The target is 4a-hydroxytetrahydrobiopterin dehydratase from Polynucleobacter; the sequence shown may be only one domain of it.

Target sequence: MRPLSKSNPPNSLNDFIADLPDWQVSADSKVLSREFIFPDFKSAFQFMSLCANLAEELNHHPDWSNSWNRVAVSLTTHSANALTQLDLTMAKTMDQFSKDVLAG

Starting nanobody, numbered sequentially along the chain: QVQLVESGGGLVQPGGSLRLSCAASGFTISNNIMSWVRQAPGEGFEWVSSIFPRGLKLDGDSAKGRFTTSRDDAKNTLYLQMSNLQPEDTGVYYCATGGLAFIIDEFKSWGQGTQVTVSS

The two are predicted to dock like this:
Amino acid sequence: MRPLSKSNPPNSLNDFIADLPDWQVSADSKVLSREFIFPDFKSAFQFMSLCANLAEELNHHPDWSNSWNRVAVSLTTHSANALTQLDLTMAKTMDQFSKDVLAG
Amino acid sequence: QVQLVESGGGLVQPGGSLRLSCAASGFTISNNIMSWVRQAPGEGFEWVSSIFPRGLKLDGDSAKGRFTTSRDDAKNTLYLQMSNLQPEDTGVYYCATGGLAFIIDEFKSWGQGTQVTVSS
Repeated sequence: MRPLSKSNPPNSLNDFIADLPDWQVSADSKVLSREFIFPDFKSAFQFMSLCANLAEELNHHPDWSNSWNRVAVSLTTHSANALTQLDLTMAKTMDQFSKDVLAG
Repeated sequence: QVQLVESGGGLVQPGGSLRLSCAASGFTISNNIMSWVRQAPGEGFEWVSSIFPRGLKLDGDSAKGRFTTSRDDAKNTLYLQMSNLQPEDTGVYYCATGGLAFIIDEFKSWGQGTQVTVSS
């Protein structure tokens, strides 16, 4: 028995982006970007390590860079030439990982 | 054919514990994102937790600190260990797969659910 579907349609891309207030959407709506800032390099690297594990789990990898305590992240799905649910899942999970690292 | 069968639900008093099982057939759970979802009476679905093929676990707010998701790859079975249950945890608990964590509308295969009732 499959649980009943909701009467509302699935969230649109814009609805998912509304759940990501700290991310910027590019002018062509194809890229999500955010810069994460940590107290030190060790915290930034811990965040990146968690995100790397997620990227391997999803087989979906960010375009990102690290400079000292900052991690700049850009997400897109190249095969779709667009944002997909993979990008949204990664962005939301990265937000949580950032909170986890900052809390200690 | 993909099948998911939940079991282990029941009536428990507040503060109690339950262990839910989800026996999977027709596919290998360790190759898939496996999720627990619940539905309280009269409410929509709430994502509870997920475990990823390589072992990453993500927990929803309701699960953090109280629920532990695990799997036994040899038995092809997913588990949810629930502790310190409260009346708000009452609902039908489903296992699901075929989508990404917490994006419930993308889950393609669902079990029939097992009822958890927390009441004095």

Structures and outcomes on this page were all computed; no one has measured whether any of these designs binds.

Round 1 combined N31D + I103F on the starting design. Binding of the binder with this pair was predicted to be better than that of the baseline, so both substitutions were carried forward. N31, in CDR1, had no steady contact with the target, and neither did D31. Residue 103 is in CDR3, where isoleucine had packed against the target's F16 and Q85. Phenylalanine kept both contacts and also reached L88 and T89. The likely reason for the gain is the larger, aromatic side chain covering more of this mostly nonpolar patch, though the two substitutions were not tested apart.

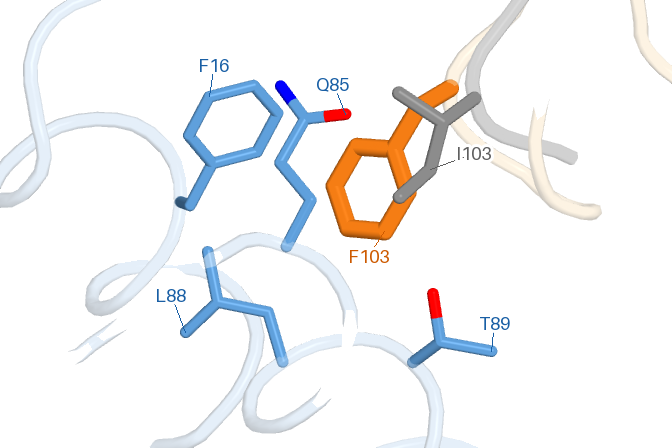
Close-up of I103F, with the old side chain in gray, the new one in orange and the target's F16, Q85, L88 and T89 in blue. Here and below, any dashes link polar atoms that lie close in one sampled model; a bond that most other predictions lack is treated as absent in the text.

Round 2 combined P53H + F102Q. Against the target, the double mutant was predicted to perform far worse than the baseline, which stayed as it was. In CDR2, P53 had only grazed the target's E57, while H53 packed against it and added a hydrogen bond from its own backbone. In CDR3, F102 had lain against the target's T89 and K92; Q102 kept only K92. The binder's R54 also lost its packing on the target's E56. The new contacts at position 53 evidently did not make up for the rest. Replacing an aromatic ring with a smaller polar chain at 102 may be part of the cause, but the pair leaves the blame unassigned.

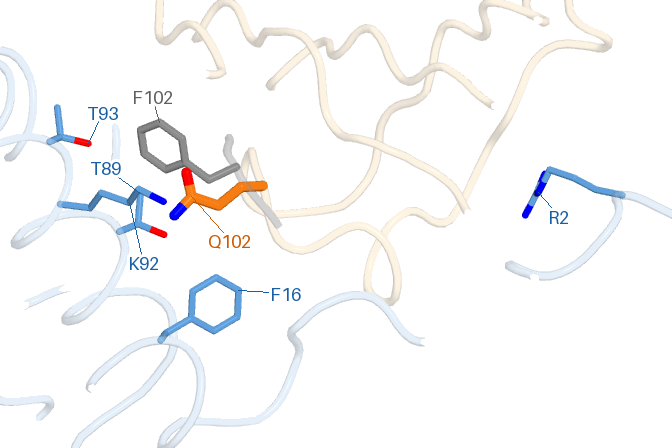
Close-up of F102Q, with the target's R2, F16, T89, K92 and T93.

Round 3 made a single substitution, G55L. It was expected to weaken the complex with the target, and the baseline was kept. G55 sits in CDR2 and touches the target through its backbone, which hydrogen-bonds to E57. L55 kept that bond, so the obvious contact was not what suffered. The change showed up next door, where the binder's R54 no longer packed on the target's E56. A bulky side chain may disturb its neighbors at this tight spot, but the contacts explain the result only in part.

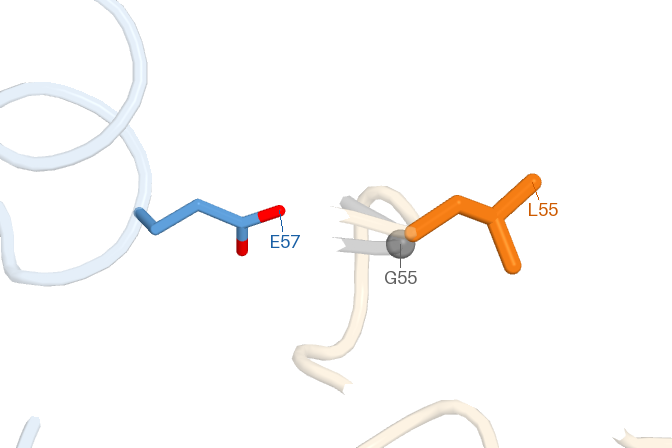
Close-up of G55L, with the target's E57.

Round 4 combined R54Y + F103L. Binding of the binder with these two substitutions was predicted to be worse than that of the baseline, so neither was kept. R54, in CDR2, had paired its positive charge with the target's E56, packed on E56 and E57, and hydrogen-bonded to E57 through its backbone. Y54 kept the packing and the backbone bond but, being uncharged, lost the salt bridge. In CDR3, L103 held on to the target's Q85 and gave up F16, L88 and T89. The binder's E106 gained a hydrogen bond to Q85, which was not enough to offset the change. Both losses are plausible causes, and this round cannot separate them.

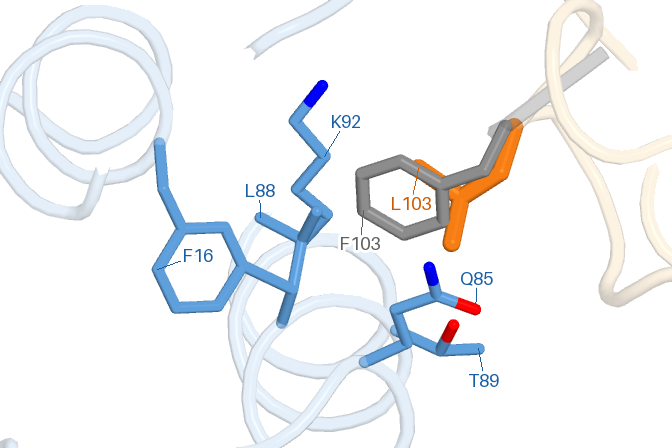
Close-up of F103L, with the target's F16, Q85, L88, T89 and K92.

Round 5 combined L56A + F103Y. Against the target, this form was predicted to perform far worse than the baseline, which remained in place. L56 is a CDR2 residue that had packed on the target's L54, E57 and F97 while its backbone hydrogen-bonded to E57. A56 kept the backbone bond and some contact with E57, but its short side chain no longer reached L54 or F97. Y103 touched only F16, where F103 had also covered Q85, L88 and T89. The whole binder shifted on the target, and R54 lost its packing on E56. Lost nonpolar contact in CDR2 probably contributed, but the shift makes it hard to trace the damage to one residue.

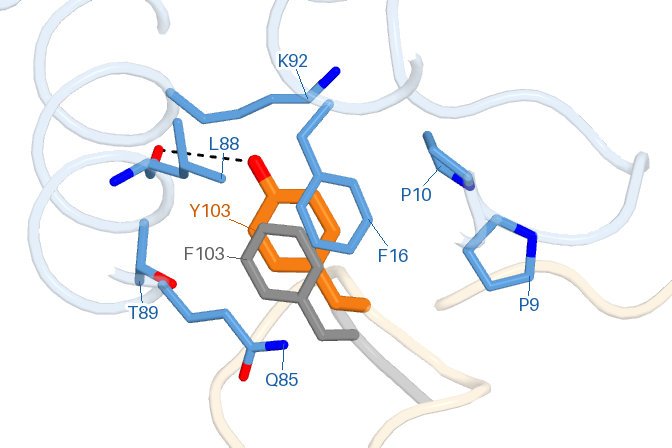
Close-up of F103Y, with the target's P9, P10, F16, Q85, L88, T89 and K92.

Round 6 returned to the glycine with G55I, again on its own. It was expected to weaken the complex with the target by a wide margin, and the baseline did not change. The model gave no dependable placement for the variant, so its contacts cannot be read. What was at stake was the backbone hydrogen bond from G55 to the target's E57. Isoleucine is bulky and branched close to the backbone, which may suit this turn of CDR2 even less than leucine did.

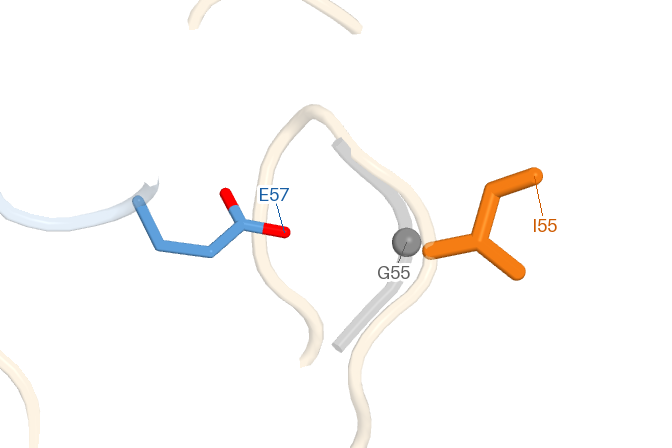
Close-up of G55I, with the variant laid onto the earlier design's pose and the target's E57 shown.

Round 7 combined F52A + F102Q. Binding of the binder carrying both was predicted to be far worse than that of the baseline, and both were dropped. F52, in CDR2, had packed on the target's E57 and L58, and F102, in CDR3, on T89 and K92. The position of the double mutant on the target could not be trusted, so there are no new contacts to compare. Both substitutions removed an aromatic side chain from the interface, which is a reasonable explanation for the large drop, with the shares of each unknown.

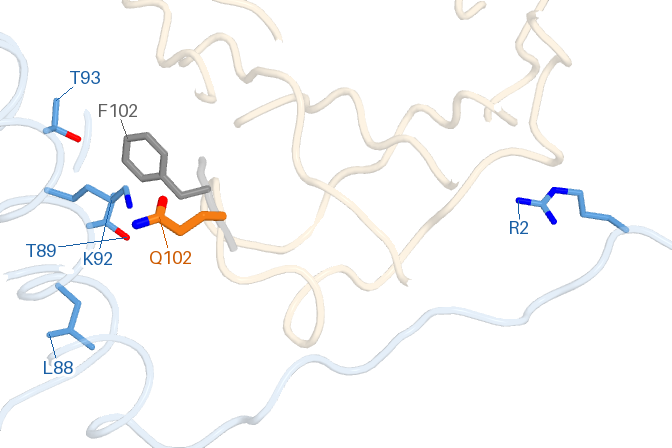
Close-up of F102Q, with the target's R2, L88, T89, K92 and T93.

Round 8 combined R54N + L58M. Against the target, the pair was predicted to perform far worse than the baseline, which was retained. Both residues are in CDR2. R54 had its salt bridge with the target's E56 and further contacts with E57, while L58 packed on T93 and F97. No reliable arrangement came out for the variant. Asparagine is shorter than arginine and carries no charge, so it could not replace the salt bridge. Methionine is still nonpolar, and whether it did any harm cannot be told from this round.

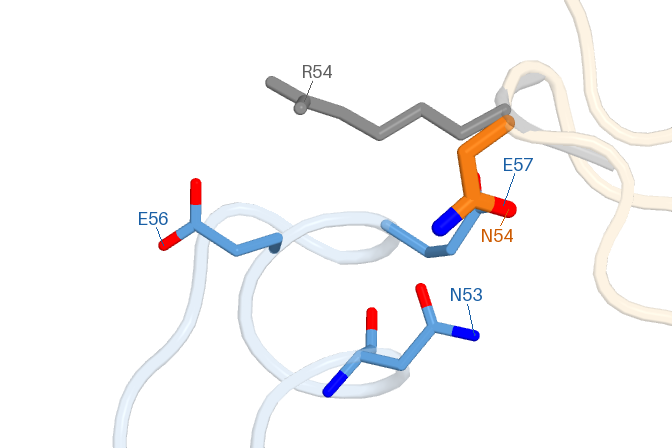
Close-up of R54N, with the variant laid onto the earlier design's pose and the target's N53, E56 and E57 shown.

Round 9 combined F102L + F103Y, two neighbors in CDR3. The pair was expected to weaken the complex with the target, and the baseline stood. L102 exchanged the target's T89 for T93 and kept K92. Y103 kept F16, L88 and T89, lost Q85 and picked up K92. Elsewhere the binder's L100 gained contact with T89 and D105 with P9, while R54 lost its packing on E56. With contacts both won and lost, the list does not explain the result. It does show that more contacts need not mean a better prediction.

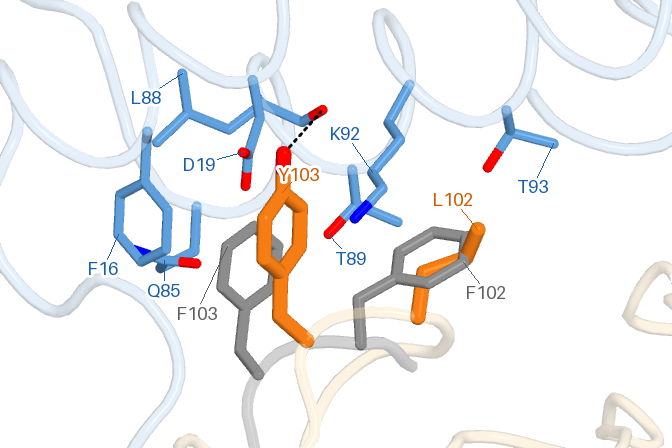
Close-up of F102L and F103Y, with the target's F16, D19, Q85, L88, T89, K92 and T93.

Round 10 made one substitution, F102Y. Binding of the binder with Y102 was predicted to be better than that of the baseline, and the tyrosine was carried forward. It stayed packed on the target's T89 and K92, as the phenylalanine had been, and added a hydrogen bond to T93. Tyrosine keeps the aromatic ring and brings a polar hydroxyl, which probably accounts for the gain at a site with both threonines and a lysine. As the only change in the round, it can take the credit.

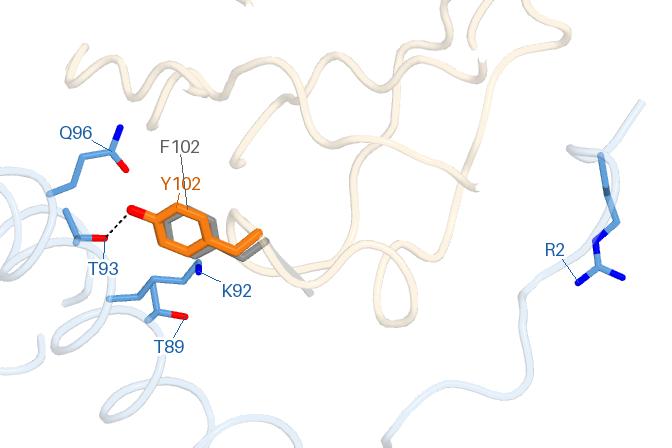
Close-up of F102Y, with the target's R2, T89, K92, T93 and Q96.

Round 11 combined L56G + L100E. Against the target, this version was predicted to perform far worse than the baseline, and neither substitution was kept. L56 had packed on the target's L54 and E57, with a backbone hydrogen bond to E57, and L100, in CDR3, had packed on Q85 and L86. The variant's placement was too uncertain to interpret. One substitution removed a nonpolar side chain and the other put a negative charge where one had been, so a loss of nonpolar contact is the likely theme.

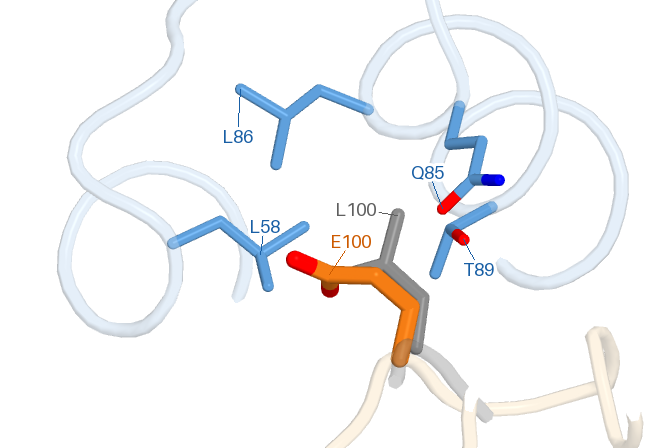
Close-up of L100E, with the target's L58, Q85, L86 and T89.

Round 12 combined D59K + Y102R. The two together were expected to weaken the complex with the target severely, and the baseline was left alone. Residue 59, in CDR2, had no steady target contact as aspartate or as lysine. R102 kept only its contact with the target's K92, losing T89 and the hydrogen bond to T93. Arginine and lysine are both positively charged, so this is probably an unfavorable neighbor, and the aromatic ring was gone as well. The contacts point to position 102, although D59K was never tested alone.

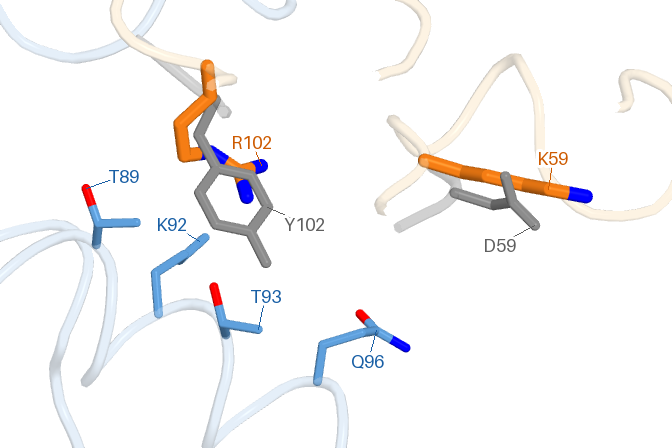
Close-up of Y102R and D59K, with the target's T89, K92, T93 and Q96.

Round 13 combined F52W + L56R, both in CDR2. Binding of the binder with this pair was predicted to be far worse than that of the baseline, so the pair was discarded. F52 had packed on the target's E57 and L58, and L56 on L54 and E57. The model did not settle on a credible pose. Arginine could in principle attract E57, but it is a poor match for L54, and that may have mattered more. Tryptophan is aromatic like phenylalanine but larger, and its own effect remains unknown.

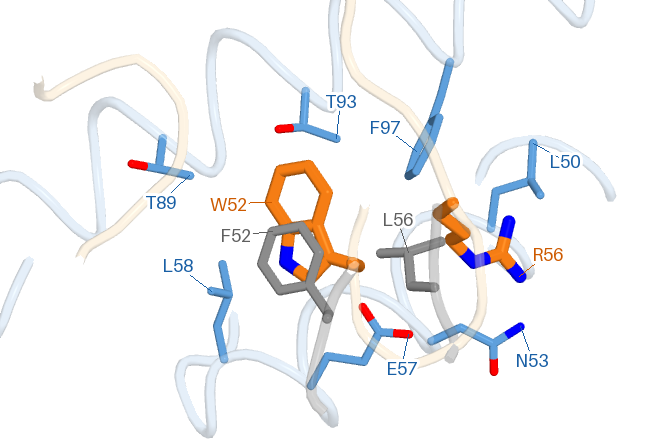
Close-up of F52W and L56R, with the target's L50, N53, E57, L58, T89, T93 and F97.

Round 14 combined L100F + Y102F. Against the target, the double mutant was predicted to perform worse than the baseline, which was kept. F100 held the target's Q85 and L86 and added L58. F102 still packed on T89 and K92 but, without the hydroxyl, lost the hydrogen bond to T93. Y102F simply undid the substitution of round 10, so a loss from that half was to be expected. The extra contact at position 100 did not cover it, and whether L100F helped or hurt is open.

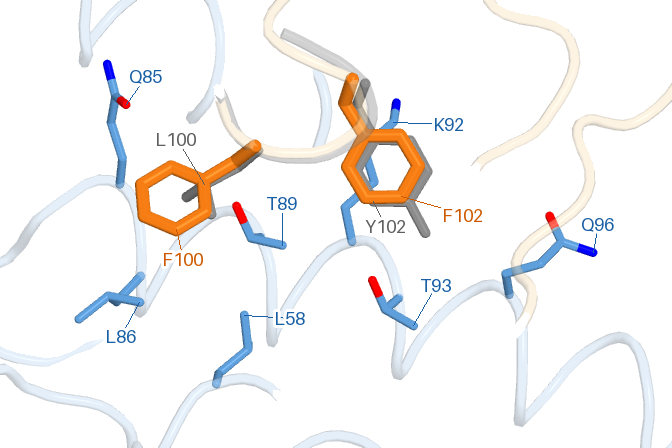
Close-up of L100F and Y102F, with the target's L58, Q85, L86, T89, K92, T93 and Q96.

Round 15 combined R54H + E106L. The pair was expected to weaken the complex with the target by a large amount, and the baseline was unchanged. H54 made no steady contact, so the salt bridge with the target's E56 and the contacts with E57 all went. In CDR3, E106 had packed on Q85, which L106 only brushed. The binder also moved on the target, and its L58 lost F97. Losing the charged contact at 54 is a likely contributor, but the movement and the second substitution blur the picture.

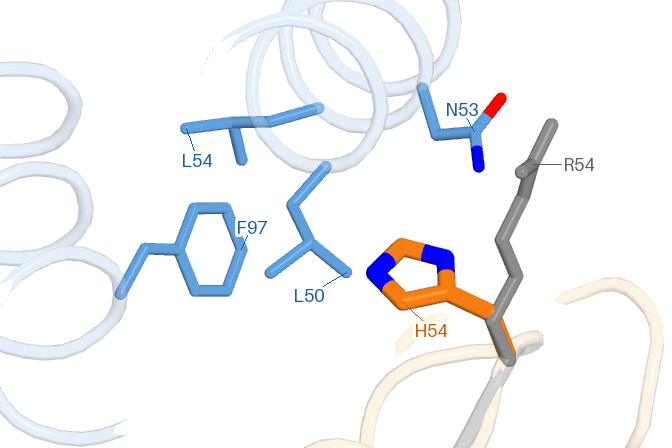
Close-up of R54H, with the old binder laid onto the new pose and the target's L50, N53, L54 and F97 shown.

Round 16 combined R54K + A101L. Binding of the binder with both was predicted to be better than that of the baseline, and both were carried forward. K54 kept the salt bridge with the target's E56, the backbone hydrogen bond to E57 and the packing on E57, giving up only the packing on E56. Residue 101, in CDR3, scarcely met T89 before or after. The binder shifted somewhat: F52 gained contact with L54, and E106 lost its packing on Q85. Lysine preserves the positive charge, which explains why the site tolerated it, but the contacts do not show where the improvement came from.

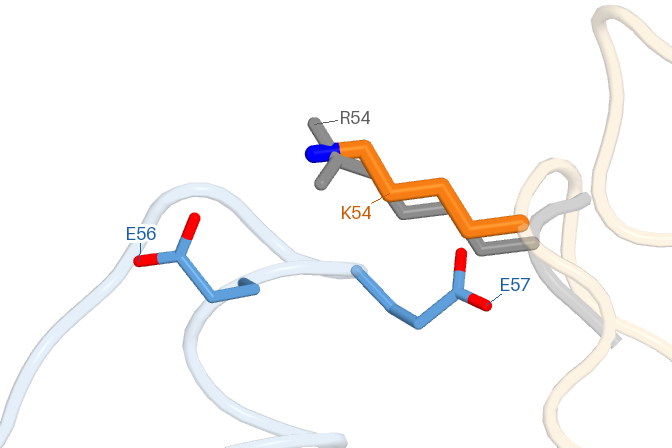
Close-up of R54K, with the target's E56 and E57.

Round 17 combined L58K + I104K. Against the target, this form was predicted to perform far worse than the baseline, which therefore stood. L58 had packed on the target's T93 and F97, while I104, in CDR3, had little more than a glancing contact with P3. No trustworthy placement emerged for the variant. A charged lysine is a poor substitute for leucine beside F97, which is the likelier source of trouble, though the pair was not split.

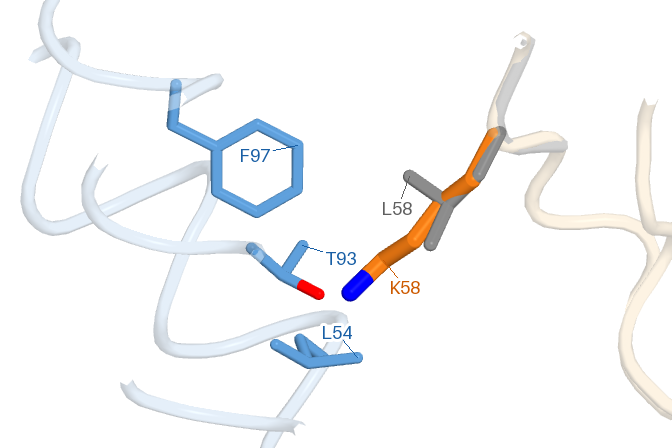
Close-up of L58K, with the variant laid onto the earlier design's pose and the target's L54, T93 and F97 shown.

The best design was therefore the one from round 16, with N31D, R54K, A101L, F102Y and I103F. It was predicted to bind far better than the starting nanobody.

Final sequence: QVQLVESGGGLVQPGGSLRLSCAASGFTISDNIMSWVRQAPGEGFEWVSSIFPKGLKLDGDSAKGRFTTSRDDAKNTLYLQMSNLQPEDTGVYYCATGGLLYFIDEFKSWGQGTQVTVSS

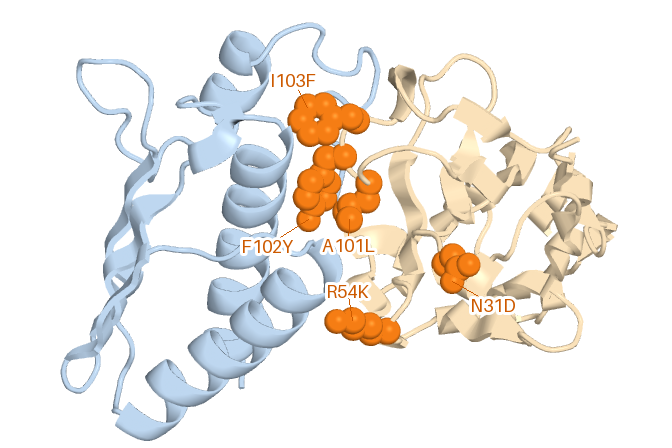
The whole final complex, with the target in pale blue, the binder in pale orange and the side chains that differ from the start as orange spheres.

For this target, the predictions favor a binder that works through two loops. In CDR2, position 54 wants a positive charge to pair with the target's E56: lysine and arginine both made that salt bridge, while every design with tyrosine, asparagine or histidine there fared worse, always alongside a second substitution. Position 55 is best left as glycine, since leucine and isoleucine each did harm alone. Positions 52, 56 and 58 face L54, E57, L58, T93 and F97, and the predictions favor keeping phenylalanine, leucine and leucine there. All their replacements came in losing pairs, so that advice is less certain.

In CDR3, position 102 gives the clearest lesson: an aromatic ring with a hydroxyl, tyrosine, was favored over phenylalanine beside T89, K92 and T93, and glutamine, leucine and arginine appeared only in losing designs. Phenylalanine looks best at 103, against F16, Q85 and L88, and a nonpolar residue at 100, against Q85 and L86, though neither was tested alone. E106 hydrogen-bonds to Q85 in the final model and is worth keeping. So is the framework residue K64, never varied, which forms a salt bridge with the target's D100. The main things to avoid are bulk at 55, loss of positive charge at 54, and charged side chains at the nonpolar contact positions.